Student: An aspartate on a loop of the target, a VapC family toxin from an actinomycete type II toxin-antitoxin system, is met by three consecutive residues of a designed nanobody. Numbering runs sequentially along each chain, with no antibody scheme.

The target is: MLPEEVAVSAITMAELAAGPHATEDPHERARRQDRLQRAEATFDPVPFDGDAARCYGRIYAAVISANRKARGARAVDLLIAATALAEDIPLFTRNSRDFMVLMPLIDVVQV

The starting binder is: EVQLVESGGGVVQPGGSLRLSCVASRITVSSSVMAWYRQTPGNQRDWLATIRFRGSTNYADSVKGRFTVSRDNAKNTVYLQMNSLRPEDTALYYCRDLLDDYWGQGTLVTVSS

Co-folded model of the target and the binder:
Amino acid sequence: MLPEEVAVSAITMAELAAGPHATEDPHERARRQDRLQRAEATFDPVPFDGDAARCYGRIYAAVISANRKARGARAVDLLIAATALAEDIPLFTRNSRDFMVLMPLIDVVQV
Amino acid sequence: EVQLVESGGGVVQPGGSLRLSCVASRITVSSSVMAWYRQTPGNQRDWLATIRFRGSTNYADSVKGRFTVSRDNAKNTVYLQMNSLRPEDTALYYCRDLLDDYWGQGTLVTVSS
């Protein structure tokens, strides 16, 4: 069950927006376009701004530089996490495994 | 040098309550992500609760509904209110600054008849 006000990162929205263009299968393209349109209708994306950029540096120091277990983390995932931390909101993802290294620093909710 | 000093531990009966305090120096608790952990002998430190920049919190399932983390920015202090205490809550409790990786020395909580 999702909270009443669910926010997604603008970076997550960018990944969704690229989806329809990354397939040549017309049925998959239609599914991805529908997914994008529903997300746009449901969410007001949280921008990646200067506060988020500062948080990214602190996350990098705390997770990548100090904790070698985080070596495989994608930069995009860290940017999404930085957005969530800066705005003090939960990060909702279908792939909570990708964000395990960031717990309990951020609140990760699998959907 | 950064210091995190926990206090408020003690002996309490099952069902009782305690409030732990973590006073920070040389860092500002509202500018970091602060957390509480606990450790029993022979085990790893277990995460319990986190409080973030704007005051959002989250909790381990084992303490959700019973423990509350909070912060007093004027006193540069993080609190852990522990209610409905159980014998399995007996542990050494630590305050941690997650972003800067500092730990306190711990305060002992014993829950027993």
């Amino acid at each position: 069950m999702l909270p009443e006000e669910v926010a997604v990162s603008a970076i997550t929205m960018a990944e969704l927006a690229a989806g329809p263009h990354a397939t040549e299968d017309p049925h998959e393209r239609a599914r991805r376009q529908d997914r994008l349109q529903r997300a746009e209708a449901t969410f007001d994306p949280v921008p990646f701004d200067g506060d988020a950029a500062r948080c990214y540096g602190r996350i990098y120091a705390a997770v990548i530089s100090a904790n070698r277990k985080a070596r495989g983390a994608r930069a995009v995932d860290l940017l999404i996490a930085a957005t969530a931390l800066a705005e003090d909101i939960p990060l909702f993802t279908r792939n909570s495994r990708d964000f395990m290294v960031l717990m309990p620093l951020i609140d990760v909710v699998q959907v | 040098e950064v210091q995190l000093v926990e206090s408020g531990g003690g002996v309490v009966q099952p069902g009782g309550s305690l409030r732990l305090s973590c006073v920070a120096s040389r860092i500002t608790v509202s500018s970091s992500v602060m957390a509480w952990y606990r450790q029993t002998p022979g085990n790893q430190r277990d995460w319990l609760a986190t409080i973030r920049f704007r005051g959002s919190t989250n909790y381990a399932d084992s303490v959700k509904g019973r423990f509350t983390v909070s912060r007093d920015n004027a006193k540069n202090t993080v609190y852990l209110q522990m209610n409905s205490l159980r014998p399995e809550d007996t542990a050494l409790y630590y305050c941690r600054d997650l972003l800067d990786d500092y730990w306190g020395q711990g305060t002992l909580v014993t829950v027993s008849s």

Tutor: Every structure and outcome here is computed, and none is measured. Replacements are always in the binder, and each mutant is compared with its parent, the best design so far.

Student: Take phenylalanine 53 to leucine, serine 56 to alanine and asparagine 58 to tyrosine, all in CDR2. Phe53 rests on target Cys55 and Leu85, Ser56 hydrogen-bonds to that aspartate, Asp88, and Asn58 touches target Asp107. Would this be a gain or a loss for binding?

Tutor: A large predicted loss, with no reliable placement on the target. Losing the serine hydroxyl may matter, but the three effects are entangled.

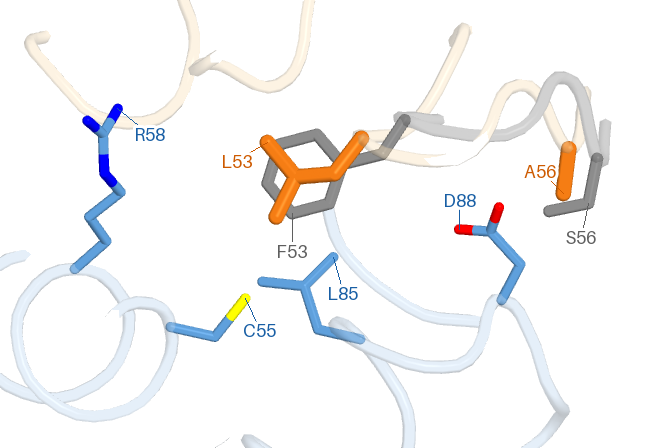
Phenylalanine 53 to leucine and serine 56 to alanine near target Cys55, Leu85 and Asp88, with old side chains gray, new ones orange and target residues blue. Throughout, dashed lines are the polar contacts of just the one model drawn; the text counts only contacts that most of the models share.

Student: Briefly, asparagine 58 to lysine, beside target Asp107, and binding?

Tutor: Little predicted effect, so the parent stays. Lysine forms a salt bridge with Asp107 and reaches target Met103 and Ile106, but contacts elsewhere come and go, perhaps cancelling the benefit.

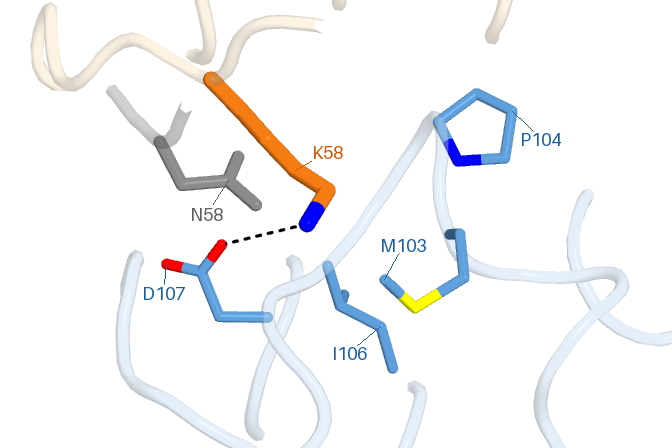
Asparagine 58 to lysine near target Met103, Ile106 and Asp107.

Student: Consider serine 31 to glycine, arginine 52 to serine and arginine 54 to lysine. Ser31's backbone bonds to target Arg58. Arg52 touches target Leu85, Ile106 and Asp107 and bonds to the backbone of Pro104 and Leu105, while Arg54 pairs with target Glu87. Does this mutant gain or lose affinity?

Tutor: It loses heavily in predicted affinity, and no convincing complex emerges. Removing Arg52's long side chain is one possible cause, though nothing isolates it.

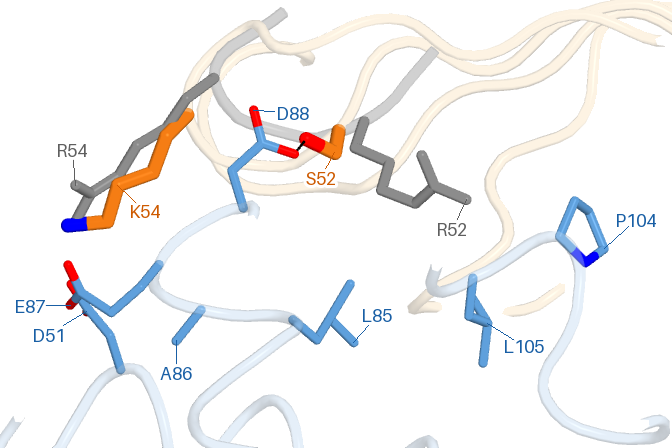
Arginine 52 to serine and arginine 54 to lysine near target Glu87, Asp88, Pro104 and Leu105.

Student: Besides its salt bridge to target Glu87, Arg54 lies against Asp88 and bonds to it through the backbone. Would arginine 54 to asparagine be a gain or a loss?

Tutor: A large computed loss, leaving the binding mode uncertain. A short, neutral amide probably cannot replace a long, positive side chain beside two acidic residues.

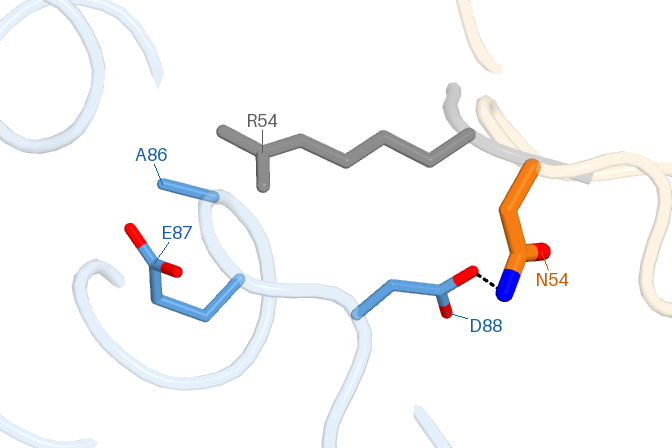
Arginine 54 to asparagine beside target Glu87 and Asp88.

Student: In CDR3, Leu99 sits against target Arg58 and Leu105. What does leucine 99 to alanine do to binding?

Tutor: It is predicted to impair it severely, with no dependable docking. A methyl group likely cannot cover the nonpolar surface that leucine buries.

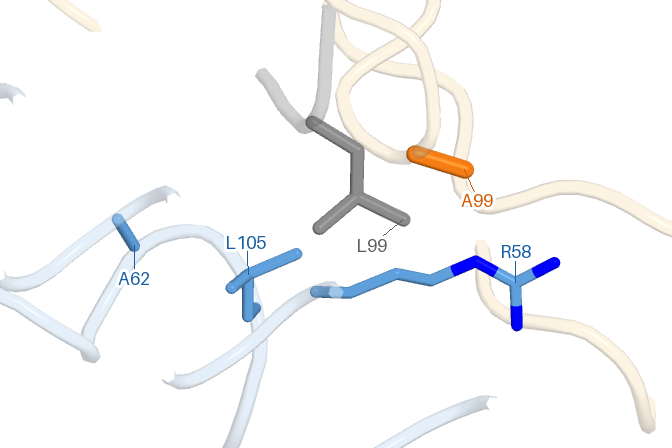
Leucine 99 to alanine near target Arg58, Ala62 and Leu105.

Student: Explain whether arginine 54 to lysine alone, at the contact with target Glu87 and Asp88, gains or loses affinity.

Tutor: It gains predicted affinity and becomes the parent. Lysine keeps the salt bridge, backbone bond and packing, supporting the idea that charge matters here. Binder Thr50 loses its hydrogen bond to target Pro104, and the contacts don't explain why lysine beats arginine.

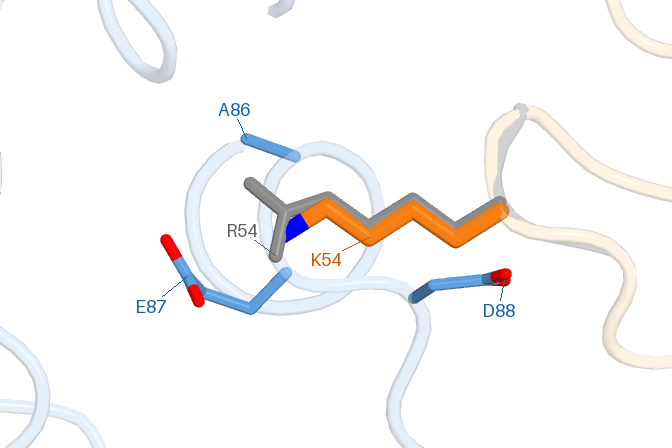
Arginine 54 to lysine beside target Glu87 and Asp88.

Student: Would valine 33 to isoleucine, arginine 52 to glutamine and leucine 98 to valine be a gain or a loss? Val33 touches target Leu85 and Leu105, Arg52 spans target Pro104 to Asp107, and Leu98 covers Pro104 and Leu105.

Tutor: A large modelled loss, without a trustworthy complex. All three border target Leu105, so reshaping them together may spoil the fit around it.

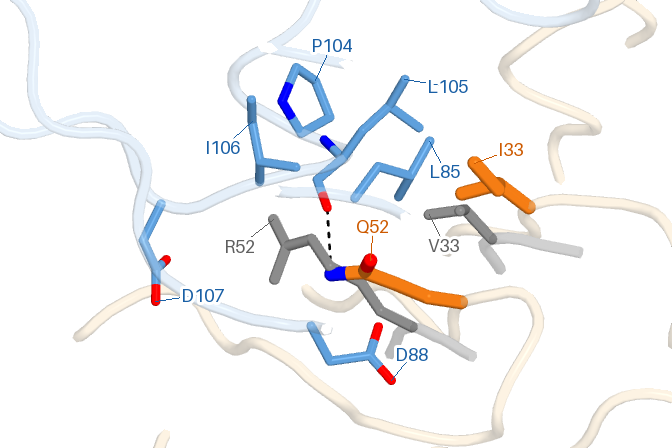
Arginine 52 to glutamine and valine 33 to isoleucine near target Leu85, Pro104 and Leu105.

Student: Briefly, phenylalanine 53 to leucine alone, where the ring meets target Cys55 and Leu85?

Tutor: No clear effect on predicted binding, and it isn't kept. Leucine gives up Cys55 but holds Leu85, suggesting that a smaller hydrophobic group suffices.

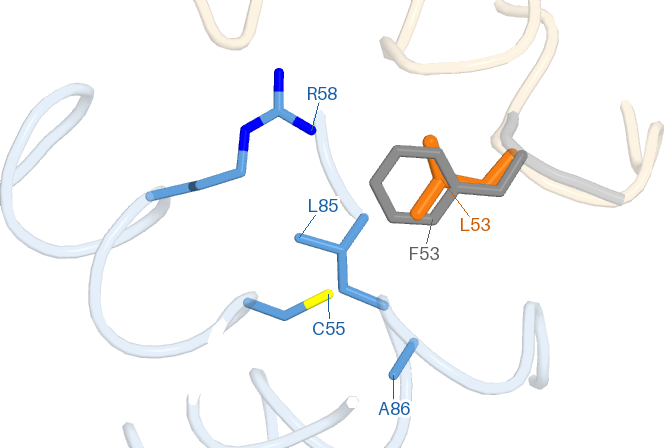
Phenylalanine 53 to leucine near target Cys55 and Leu85.

Student: Does affinity rise or fall with valine 33 to isoleucine, arginine 52 to lysine and asparagine 58 to lysine? On the target, the valine meets Leu85 and Leu105, the arginine Pro104 through Asp107, and the asparagine Asp107.

Tutor: Predicted affinity falls steeply, and the binder finds no clear position. Lys58 alone is tolerated in the starting design, so suspicion leans toward the other two, without separating them.

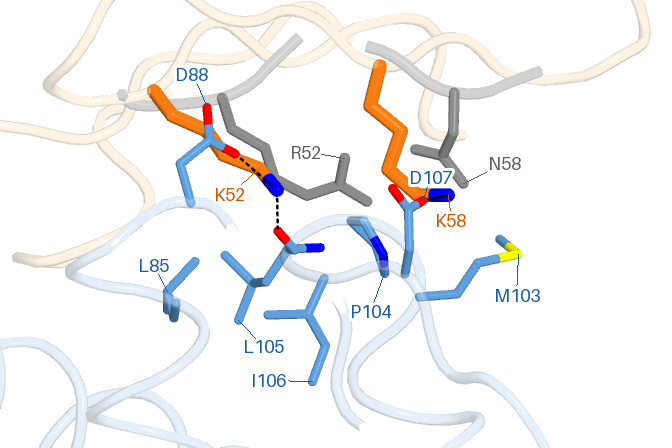
Arginine 52 to lysine and asparagine 58 to lysine near target Met103 through Asp107.

Student: Now take arginine 52 to glutamine, phenylalanine 53 to leucine and asparagine 58 to phenylalanine. That involves arginine's bonds to the target backbone, the ring on target Cys55 and Leu85, and asparagine's contact with target Asp107. A gain or a loss?

Tutor: A predicted gain, and all three join Lys54 in the parent. Gln52 touches target Asp88, while Leu53 holds target Leu85 and adds a backbone bond to Asp88. Phe58 spreads over target Met103, Pro104, Ile106 and Asp107. Binder Trp47 also reaches Met103 and Thr50 regains its bond, although binder Asp100 loses its salt bridge to target Arg58. Burying more nonpolar surface plausibly helps, but the credit belongs to the set.

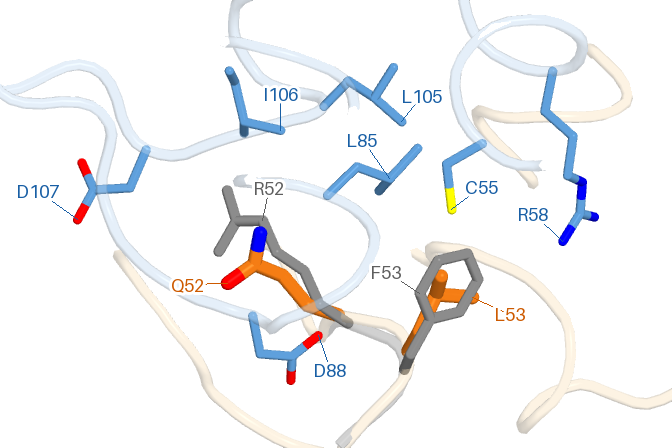
Arginine 52 to glutamine and phenylalanine 53 to leucine near target Cys55, Leu85 and Asp88.

Student: What happens to binding with glutamine 52 to lysine, lysine 54 to asparagine and glycine 55 to aspartate? All three old residues contact target Asp88, and Lys54 also pairs with target Glu87.

Tutor: It is expected to suffer badly, and no credible arrangement appears. Removing the positive charge at 54 and adding a negative one next door probably suits this acidic loop poorly, though Lys52 may contribute.

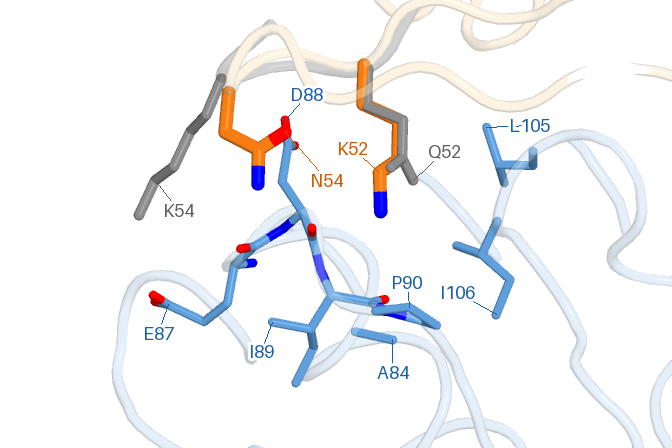
Lysine 54 to asparagine and glutamine 52 to lysine, overlaid on the parent's pose, near target Glu87 and Asp88.

Student: Gly55 bonds to target Asp88 through its backbone. Explain whether glycine 55 to glutamine gains or loses affinity.

Tutor: Neither; predicted affinity is roughly conserved, and the parent stays. The bond persists, presumably because it needs no particular side chain.

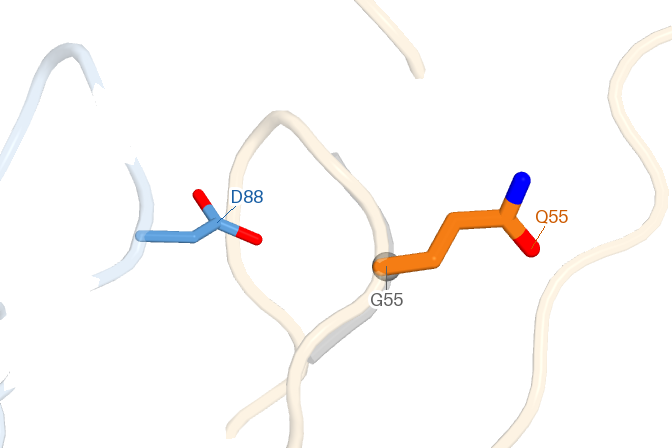
Glycine 55 to glutamine beside target Asp88.

Student: Would leucine 53 to phenylalanine, phenylalanine 58 to lysine and leucine 98 to valine be a gain or a loss? Leu53 meets target Leu85 and Asp88, Phe58 covers the target's Met103 patch, and Leu98 touches target Pro104 and Leu105.

Tutor: A large predicted loss, with the complex unresolved. Position 53 accepts either residue in an earlier parent, so reduced packing at 58 or 98 is the likelier cause.

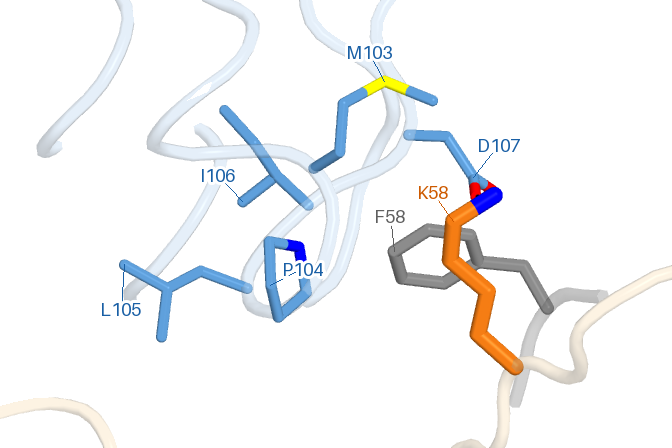
Phenylalanine 58 to lysine near target Met103, Pro104, Ile106 and Asp107.

Student: Thr50 hydrogen-bonds to the backbone of target Pro104. Briefly, threonine 50 to isoleucine and binding?

Tutor: Greatly impaired in the prediction, with no settled placement. Isoleucine removes the hydroxyl and adds bulk. Since an earlier parent manages without that bond, crowding may be part of the problem.

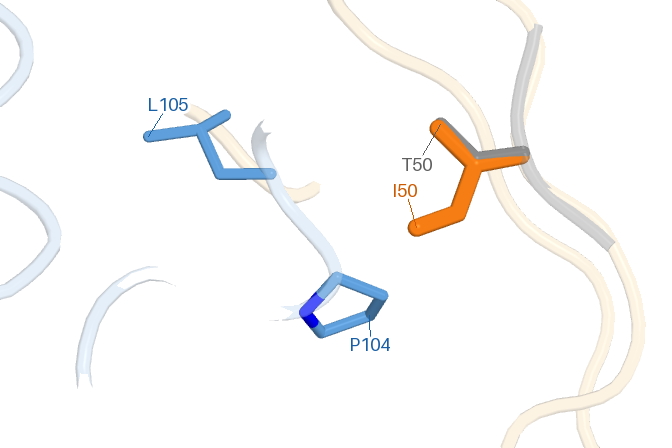
Threonine 50 to isoleucine, overlaid on the parent's pose, near target Pro104 and Leu105.

Student: Does a mutant with glutamine 52 to arginine, leucine 53 to phenylalanine and phenylalanine 58 to serine gain or lose affinity? The old side chains rest on target Asp88, Leu85 and the Met103 patch, respectively.

Tutor: It loses predicted affinity. Arg52 recovers its bonds to the target backbone and Phe53 regains target Cys55, but Ser58 only grazes target Asp107, and binder Trp47 leaves Met103. The restored contacts apparently cannot make up for the uncovered patch.

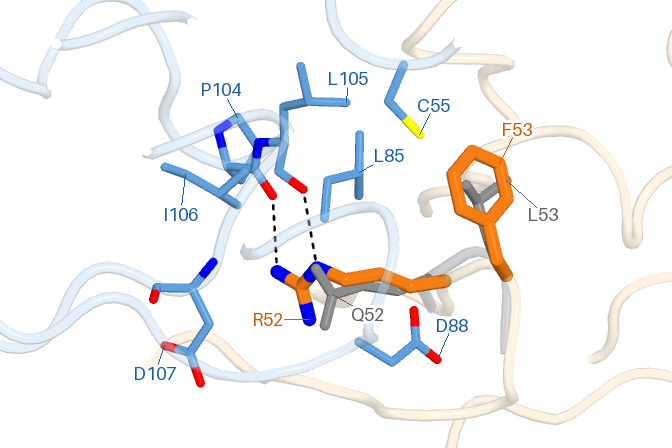
Glutamine 52 to arginine and leucine 53 to phenylalanine near target Cys55, Leu85, Pro104 and Leu105.

Student: Take leucine 53 to phenylalanine, glycine 55 to arginine and leucine 98 to glutamine. Leu53 lies on target Leu85, both it and Gly55 bond to target Asp88, and Leu98 covers target Pro104 and Leu105. A gain or a loss?

Tutor: A large computed loss, with no well-defined interface. A polar amide on that nonpolar surface seems unfavorable, but the bulky Arg55 could also be responsible.

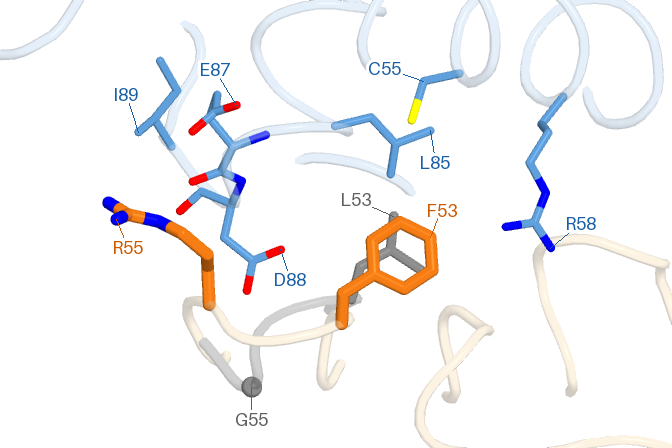
Leucine 53 to phenylalanine and glycine 55 to arginine, overlaid on the parent's pose, near target Leu85, Glu87 and Asp88.

Student: Phe58 contacts target Met103, Pro104, Ile106 and Asp107. What does phenylalanine 58 to alanine do to binding?

Tutor: It sharply impairs predicted binding. Alanine makes no lasting contact, and binder Trp47, Thr50 and Gln52 lose their respective holds on target Met103, Pro104 and Asp88. This isolates the ring, which seems both to cover the patch and to steady its neighbors.

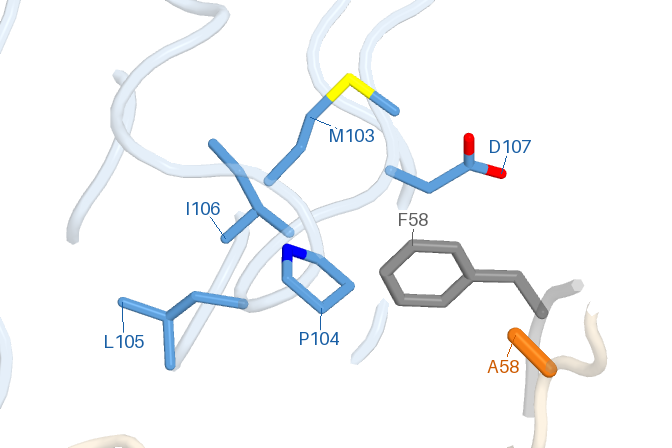
Phenylalanine 58 to alanine near target Met103, Pro104, Ile106 and Asp107.

Student: Gln52 leans on target Asp88. Explain whether glutamine 52 to tyrosine gains or loses affinity.

Tutor: It loses a great deal of modelled affinity. Tyrosine bonds to the backbone of target Pro104 and touches Leu105, and binder Asp100 regains its salt bridge. However, binder Thr50 and Phe58 lose Pro104, and Trp47 loses target Met103. The rigid ring may displace more useful contacts than it makes.

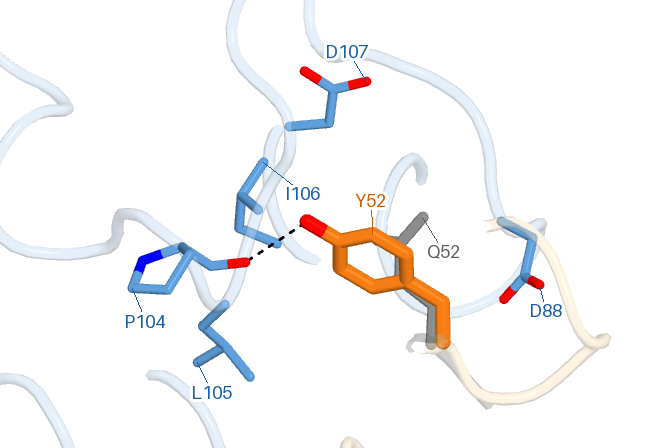
Glutamine 52 to tyrosine near target Asp88, Pro104 and Leu105.

Student: Which design comes out best overall?

Tutor: The one carrying arginine 52 to glutamine, phenylalanine 53 to leucine, arginine 54 to lysine and asparagine 58 to phenylalanine. It is predicted to bind far better than the start, with moderate confidence in its interface.

Its sequence is: EVQLVESGGGVVQPGGSLRLSCVASRITVSSSVMAWYRQTPGNQRDWLATIQLKGSTFYADSVKGRFTVSRDNAKNTVYLQMNSLRPEDTALYYCRDLLDDYWGQGTLVTVSS

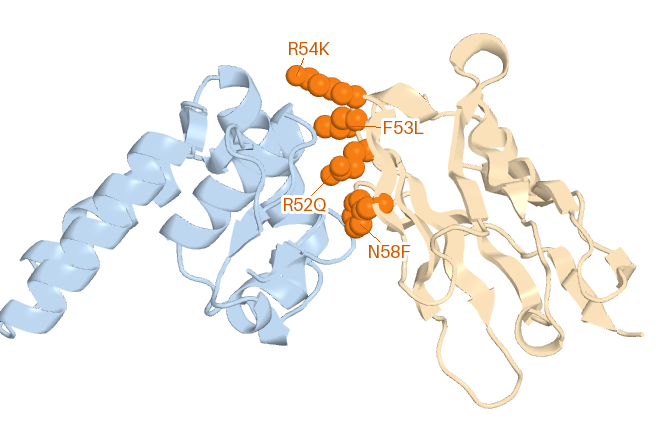
The whole final complex, with the target pale blue, the binder pale orange and side chains that differ from the start as orange spheres.

Student: So what does this target want from a binder?

Tutor: At the target's acidic Glu87 and Asp88, the predictions favor a long, positive side chain at binder position 54, with lysine ahead of arginine. The backbone of binder residues 53 to 56 and the Ser56 hydroxyl supply hydrogen bonds to Asp88.

On the target's nonpolar surfaces, they favor hydrophobic cover: binder Phe58 and Trp47 over Met103 and Pro104, binder Leu98 and Leu99 around Leu105, and leucine or phenylalanine at 53 against Leu85. Between these regions, a small, polar Thr50 and a flexible Gln52 fit, though the glutamine's benefit appears only in combination.

They disfavor shrinking binder Phe58 or Leu99, or placing asparagine at 54, isoleucine at 50 or tyrosine at 52. Replacements at 33 and 98 appear only within combinations that fare poorly, so they call for caution. An added salt bridge or hydrogen bond is not enough to expect tighter binding, especially when it costs packing around target Met103 and Pro104.